Client: What chemical problem does this site on the glucose PTS transporter subunit EIIB from Lactobacillales pose?

Consultant: Acidic and basic side chains lie among exposed hydrophobic ones, so a binder must pair charges while covering greasy patches. The structures and binding effects discussed here are computed, not measured in a laboratory.

Client: The target sequence is: TEYTDREVQYKKTGGYDAPGILAALGGQENIQAIDNCITRLRLVLADANKVDDDKLKQLGALGVVHLDAQNVQVIIGTKVTTVRNQLEMILG

The starting antibody Fv is: VH: QVQLQQSRAELARPGASVKMSCKASGYTSTLYMMQWVKQRPGQALEWIGYIILRNGVTKNNQKFKDKATLTADKSSSTAYMQLSSLTSDDSAVYYCARPHNEREYWGQGTTLTVSS VL: DIVLTQSPAILSVTPGDSVSLSCRASQSISDDLHWYQQRSHESPRLLITYASIRLSGIPSRFSGNGSGTDFTLNINSVETEDFGMYFCQQDSGFPLTFGGGTKLEIK

Predicted structure:
Amino acid sequence: TEYTDREVQYKKTGGYDAPGILAALGGQENIQAIDNCITRLRLVLADANKVDDDKLKQLGALGVVHLDAQNVQVIIGTKVTTVRNQLEMILG
Amino acid sequence: QVQLQQSRAELARPGASVKMSCKASGYTSTLYMMQWVKQRPGQALEWIGYIILRNGVTKNNQKFKDKATLTADKSSSTAYMQLSSLTSDDSAVYYCARPHNEREYWGQGTTLTVSS
Amino acid sequence: DIVLTQSPAILSVTPGDSVSLSCRASQSISDDLHWYQQRSHESPRLLITYASIRLSGIPSRFSGNGSGTDFTLNINSVETEDFGMYFCQQDSGFPLTFGGGTKLEIK
Repeated sequence: TEYTDREVQYKKTGGYDAPGILAALGGQENIQAIDNCITRLRLVLADANKVDDDKLKQLGALGVVHLDAQNVQVIIGTKVTTVRNQLEMILG
Repeated sequence: QVQLQQSRAELARPGASVKMSCKASGYTSTLYMMQWVKQRPGQALEWIGYIILRNGVTKNNQKFKDKATLTADKSSSTAYMQLSSLTSDDSAVYYCARPHNEREYWGQGTTLTVSS
Repeated sequence: DIVLTQSPAILSVTPGDSVSLSCRASQSISDDLHWYQQRSHESPRLLITYASIRLSGIPSRFSGNGSGTDFTLNINSVETEDFGMYFCQQDSGFPLTFGGGTKLEIK
């Protein structure tokens, strides 16, 4: 069920809702590249205007930085590598 | 461990073209950007651009738009940079680099010498 | 383009000295300033990201501070392996740009 699947994803993410974060980034088709530095996800997107900044903050992001129409950074904090890995698992 | 292995040093004549490579190992995803940087002695490092391995999308420094062409082969995790219409100003060390897992990985550099 | 101006161009010091390297941006770049070390014949090595965050494995004698336009890399008690070039780099705006570097050399 969807409820059970969310609980499994929550445990795998260490408390982050990786599917929710991905949706707030505009979905799988919007992601061109994903990496991280120490505290931030570093993303290349097809269209940064599809990002829901407020939803990302509700999901735990400390901030969202739009560098241009494709380059976005999401400030996560010390769990950023865990979040990046979990997003990559979904993106396949 | 992520490693970036760059191709051998190149010697070229003015007007020629060269193509150098940067092969990533130790990581199976292609959802990353590979950046290219130029270093001439006595001058600041210059960012050339990036390429996304999975789909070949690029972003280029306008200064290099007619000089450098970035391509990639996702099946081999290899990024390529072709430099065209070479002049002595193109003599430099060229690096590839990427962030990953709270670090930044750099290739060992490829030296290009353009001599008449 | 965002210009990064590093000073001084050359610092001559004795091991054990403490030094500060300056990087000034031509416009505010918030905290999007990163510091690299490059020893002779080596690739650049990222030391400090986002002005003040030291990467894992970088000795604690390295620290960074600053925000906006004025940034500093501090090296407390320079060791012999610290001699080389130091560059700042910004990714607040495209194109990404580097400073001209400070050469740290033995006196």

Heavy and light chain residues carry H: and L:, target residues have no prefix, and numbering is sequential along each chain. Each step modifies the parent, the best design so far. What does H:Y50V/L:S92T do?

Consultant: It underperforms badly in silico, with no reliable docking arrangement. In the parent, H:Tyr50 of CDR-H2 covers Val44 and hydrogen-bonds to Asn71, while L:Ser92 of CDR-L3 only grazes Leu67. Valine lacks tyrosine's reach and hydroxyl, a plausible cause, though the changes are not separated.

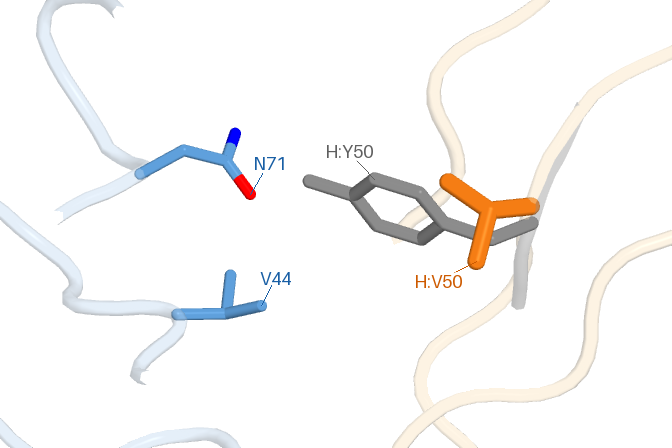
H:Y50V laid onto the parent's pose near Val44 and Asn71, with the old side chain gray, the new one orange and target residues blue. The close-ups each come from a single predicted structure, whose polar contacts are dashed; the text counts only contacts that most of the models share.

Client: And H:I52A/L:F94W?

Consultant: This comes out far behind in the prediction, again without a trustworthy pose. The parent's H:Ile52, in CDR-H2, rests on Gln32, Ala33 and Val44, and L:Phe94, in CDR-L3, on Leu67, Asp68 and Asn71. Alanine could leave a gap, or tryptophan could crowd its neighbors.

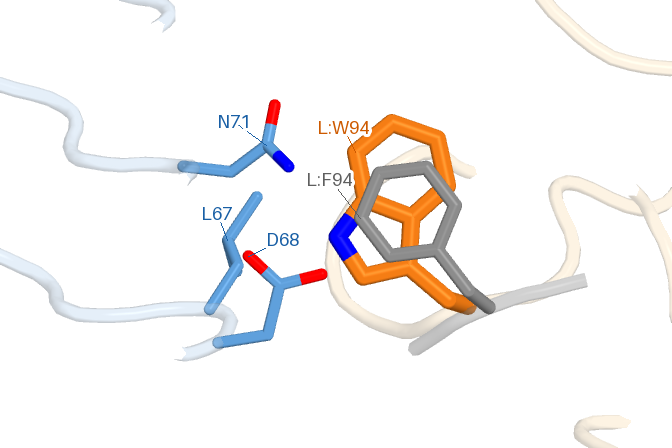
L:F94W beside Leu67, Asp68 and Asn71.

Client: What about H:M33F/H:I52V?

Consultant: It outperforms the parent in silico and replaces it. In CDR-H1, H:Met33 hardly reaches the target, whereas phenylalanine lies against Arg42 and Val44. H:Val52 keeps Ala33 and Val44 but releases Gln32. H:Pro99 also meets Arg42, and H:Glu102 loses its hydrogen bond to Thr81. A rigid ring beside a smaller neighbor may fit these strands better, but the credit belongs to the pair.

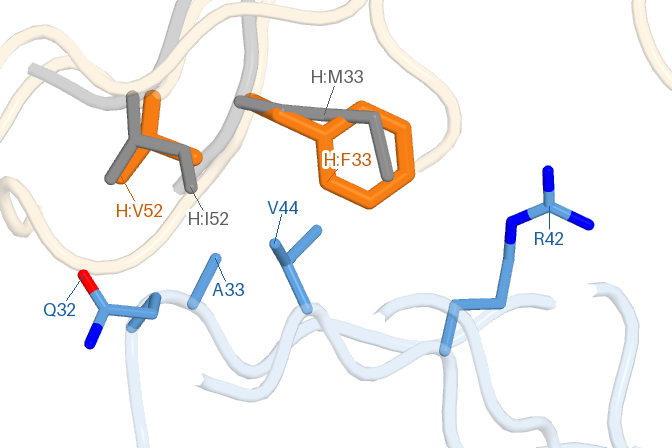
H:M33F/H:I52V with Gln32, Ala33, Arg42 and Val44.

Client: How does H:S29Y/H:Y32D fare?

Consultant: It is far inferior by the score. In CDR-H1, H:Tyr29 merely brushes Glu88, as serine does, and H:Asp32 makes only glancing contacts, like the tyrosine it replaces. The H:Arg98 salt bridge to Asp35 and the L:Tyr50 hydrogen bond to Arg42 disappear. An added acid near Asp35 may disturb the charge pairing.

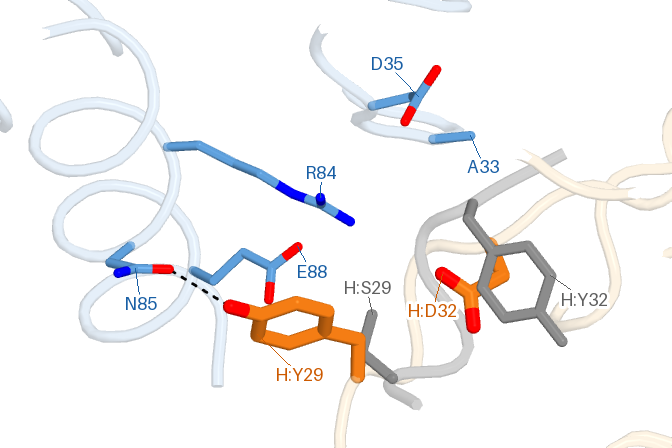
H:S29Y/H:Y32D near Ala33, Asp35, Arg84 and Glu88.

Client: What happens with L:T49Y?

Consultant: It comes out far behind in the prediction. This framework threonine skims Ile38, while tyrosine presses against Cys37 and Ile38. However, neighboring L:Tyr50 loses its hydrogen bond to Arg42, suggesting that the added bulk displaces a useful polar contact.

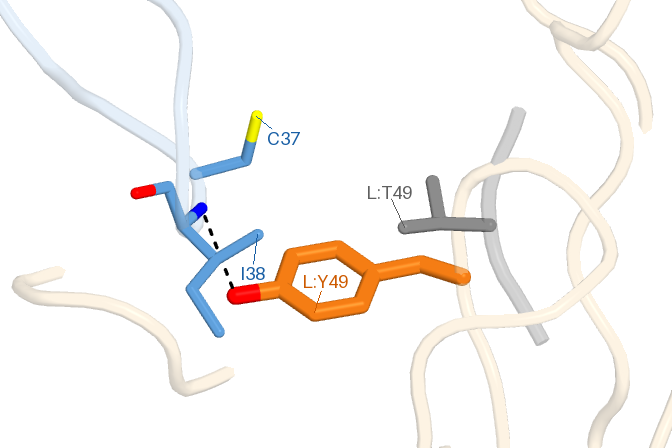
L:T49Y beside Cys37 and Ile38.

Client: And H:E102D?

Consultant: That is superior by the score and becomes the parent. At this CDR-H3 position, glutamate now scarcely touches Ile38, while aspartate settles against it. Keeping the charge on a shorter side chain may let the loops fit more closely.

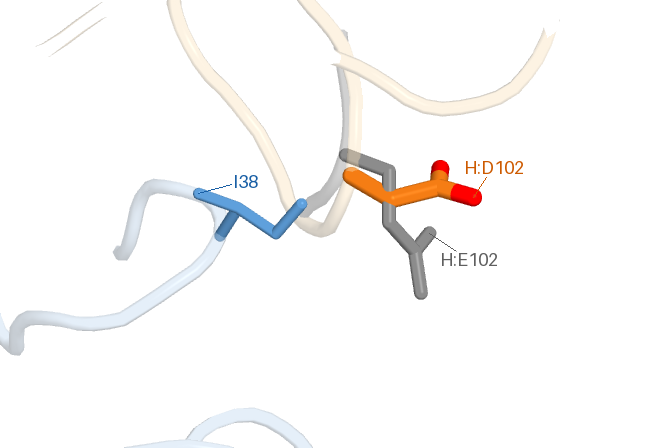
H:E102D next to Ile38.

Client: What does H:D102N do?

Consultant: It underperforms heavily in silico. Asparagine still contacts Ile38, but neighboring H:Asn101 loses hydrogen bonds to Asn36 and the Ile38 backbone, and H:Asn55 loses one to Gln32. Since the size is similar, the carboxylate may help organize CDR-H3.

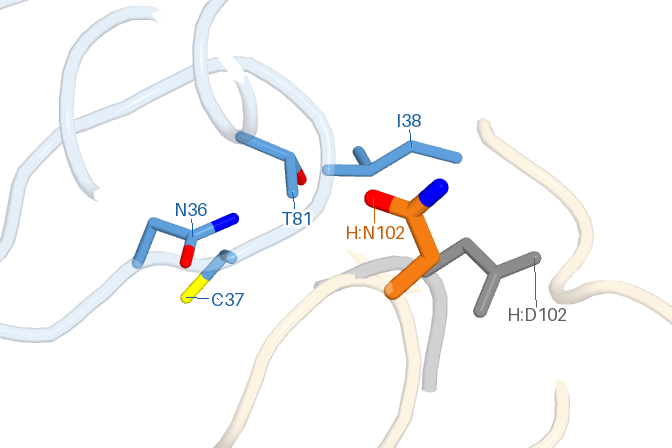
H:D102N among Asn36, Cys37, Ile38 and Thr81.

Client: How about H:P99S?

Consultant: It comes out ahead in the prediction and is carried forward. Proline in CDR-H3 only leans on Arg42, whereas serine hydrogen-bonds to it. H:Tyr27 also gains a hydrogen bond to Arg84. A small polar side chain probably suits the arginine's charged tip better.

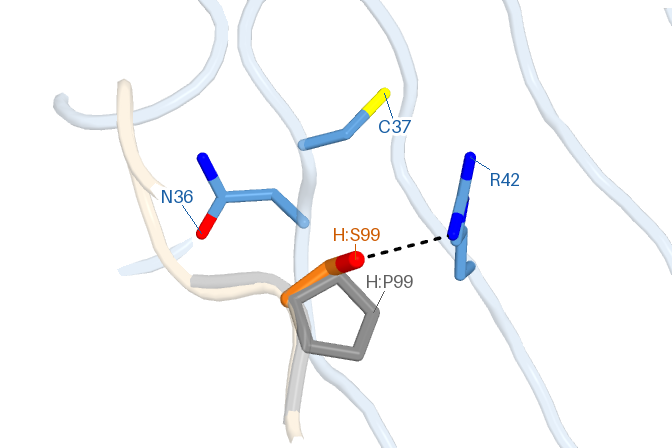
H:P99S with Asn36, Cys37 and Arg42.

Client: And H:S29H/H:Y50T?

Consultant: The pair is much inferior by the score. H:His29 turns a faint contact with Glu88 into packing and a hydrogen bond, but H:Thr50 holds no lasting contact, abandoning Val44 and Asn71. H:Arg54 also releases the Gly92 backbone. Losing the tyrosine probably outweighs the gain, although neither change appears alone.

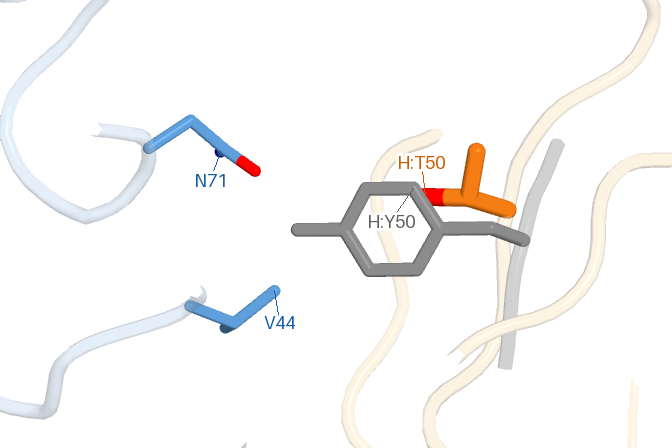
H:Y50T near Val44 and Asn71.

Client: What about H:D102S?

Consultant: It underperforms in silico. Serine keeps the Ile38 contact and adds hydrogen bonds to Thr81 and the Cys37 backbone. Elsewhere, the H:Tyr27 bond to Arg84, the H:Arg54 bond to Gly92 and H:Tyr32's packing on Asp35 go. Local gains apparently cannot make up for losing the short acid.

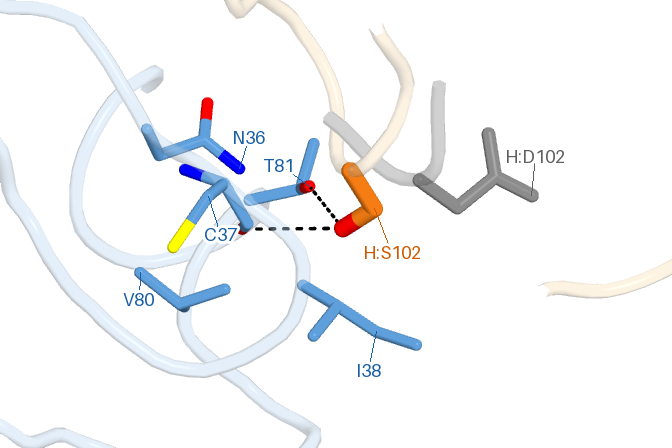
H:D102S among Asn36, Cys37, Ile38 and Thr81.

Client: How does H:Y32R/H:F33M compare?

Consultant: It comes out well behind in the prediction. Where H:Tyr32 simply rests on Asp35, arginine forms salt bridges with Asp35 and Glu88, but approaches the like-charged Arg84. H:Arg98 and H:His100 lose their bonds to Asp35, so the newcomer may be competing with them. Meanwhile, H:Met33 keeps Val44 but gives up Arg42, which could also contribute.

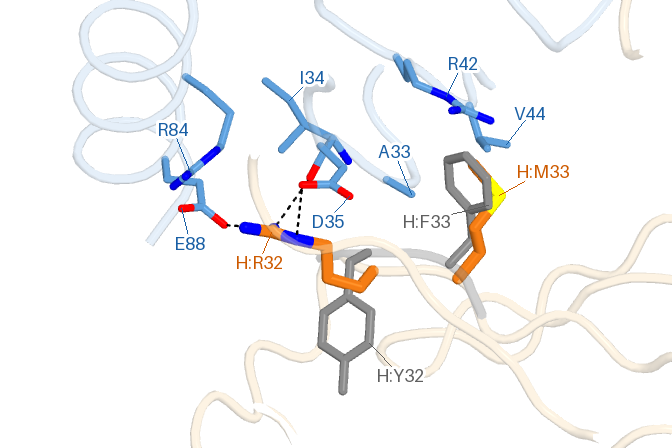
H:Y32R/H:F33M with Asp35, Arg42, Val44, Arg84 and Glu88.

Client: And H:Y50W?

Consultant: By the score, it is far inferior. Tryptophan still covers Val44 but loses both the packing and the hydrogen bond with Asn71. Together with the valine and threonine variants, this suggests that the position needs tyrosine's particular shape and hydroxyl.

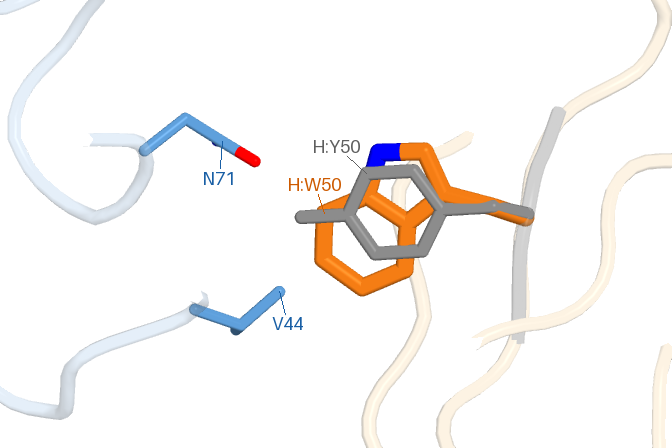
H:Y50W beside Val44 and Asn71.

Client: What does L:I53V do?

Consultant: It is about level in the prediction, so the parent stays. Isoleucine in CDR-L2 sits against Ile38, and the shorter valine just grazes it. That contact seems to contribute little.

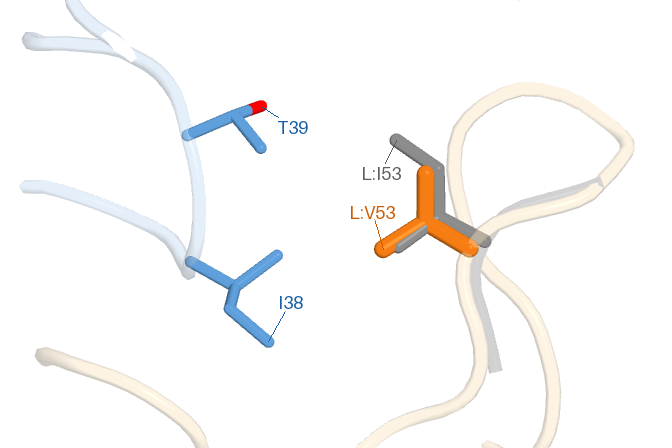
L:I53V near Ile38 and Thr39.

Client: How about H:H100N?

Consultant: It underperforms by a wide margin in silico. This CDR-H3 histidine hydrogen-bonds to Asp35 and Arg84, packs against Asp35 and pairs backbones with Asn36. Asparagine retains only the Arg84 bond, and H:Arg98 ends up near that like charge. The imidazole ring, able to donate and accept hydrogen bonds, seems better shaped to bridge the acid and the base.

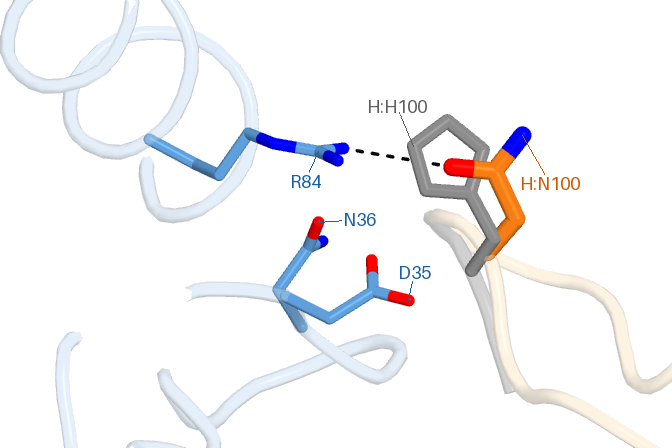
H:H100N with Asp35, Asn36 and Arg84.

Client: And H:R54G?

Consultant: It roughly ties by the score and is not kept. Glycine drops this CDR-H2 arginine's hydrogen bond to the Gly92 backbone. H:Leu31 shifts from Leu91 toward Gln32 and Ala33, and H:Asn55 bonds to the Gln32 backbone, perhaps compensating.

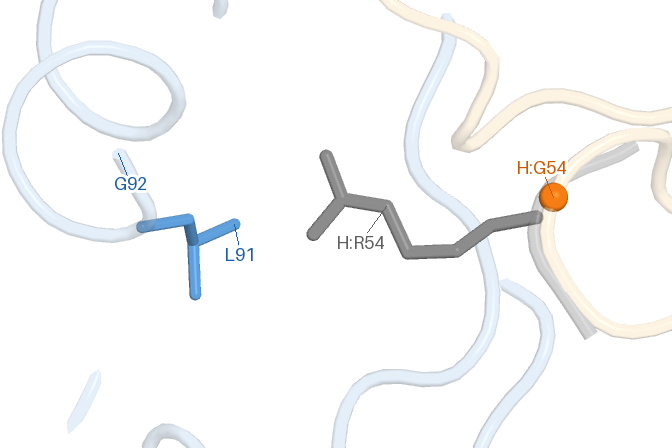
H:R54G near Leu91 and Gly92.

Client: What happens with L:F94E?

Consultant: It comes out behind in the prediction. The ring's packing on Leu67, Asp68 and Asn71 gives way to an acid close to Asp68, where repulsion is likely. Arg42 also loses its salt bridge with L:Asp91 and its hydrogen bond with L:Tyr50.

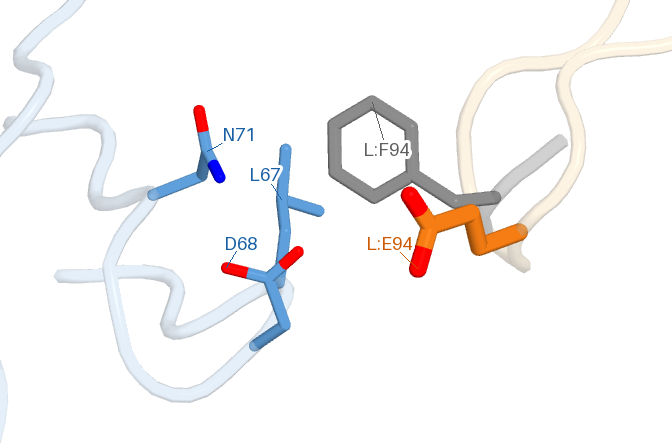
L:F94E beside Leu67, Asp68 and Asn71.

Client: And H:V52W/H:D102A?

Consultant: It underperforms severely in silico, and no dependable pose emerges. Tryptophan may be too large for valine's place against Ala33 and Val44, while alanine removes the short acid beside Ile38. Either could be responsible.

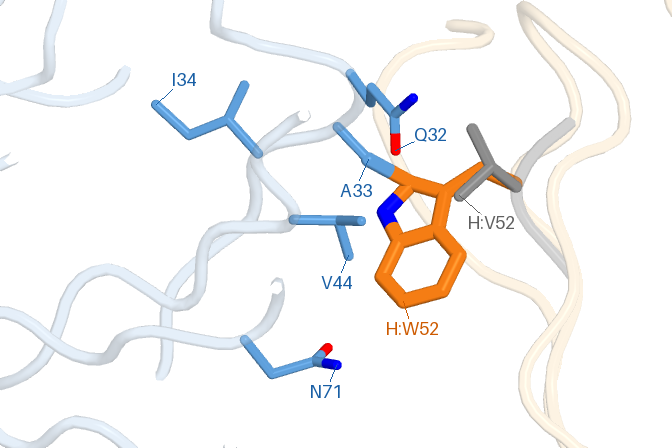
H:V52W among Gln32, Ala33, Ile34, Val44 and Asn71.

Client: Which design is best overall?

Consultant: The one carrying H:M33F/H:I52V/H:P99S/H:E102D. It far outperforms the start in silico, with a confidently predicted interface. Its sequence is: VH: QVQLQQSRAELARPGASVKMSCKASGYTSTLYFMQWVKQRPGQALEWIGYIVLRNGVTKNNQKFKDKATLTADKSSSTAYMQLSSLTSDDSAVYYCARSHNDREYWGQGTTLTVSS VL: DIVLTQSPAILSVTPGDSVSLSCRASQSISDDLHWYQQRSHESPRLLITYASIRLSGIPSRFSGNGSGTDFTLNINSVETEDFGMYFCQQDSGFPLTFGGGTKLEIK

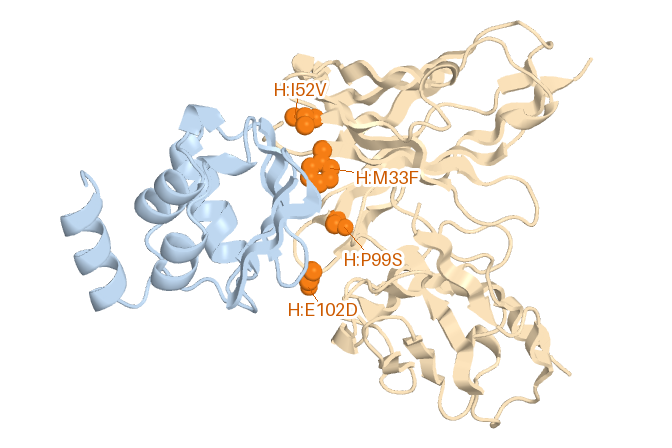
The final complex, with the target pale blue, the binder pale orange and side chains that differ from the start as orange spheres.

Client: So what does this target want from a binder?

Consultant: The predictions favor fitted hydrophobic cover over the Val44 strand: H:Phe33, a compact H:Val52, and H:Tyr50 reaching Asn71. Nearby, L:Phe94 gives Leu67 and Asp68 an uncharged ring.

They also favor a polar CDR-H3, with H:Arg98 pairing with Asp35, a small H:Ser99 bonding to Arg42, H:His100 bridging Asp35 and Arg84, H:Asn101 holding Asn36 and the Ile38 backbone, and a short acid, H:Asp102, beside Ile38. L:Asp31 and L:Asp32 pair with Arg40, and L:Asp91 and L:Tyr50 with Arg42, though none of these four is varied. L:Ile53 and H:Arg54 look more forgiving.

The predictions argue against bulk at L:Thr49, an acid facing Asp68, neutralizing H:Asp102, replacing H:Tyr50 or H:His100, and probably a charge at H:Tyr32. Above all, avoid adding a contact at the expense of the existing bonds to Asp35 and Arg42.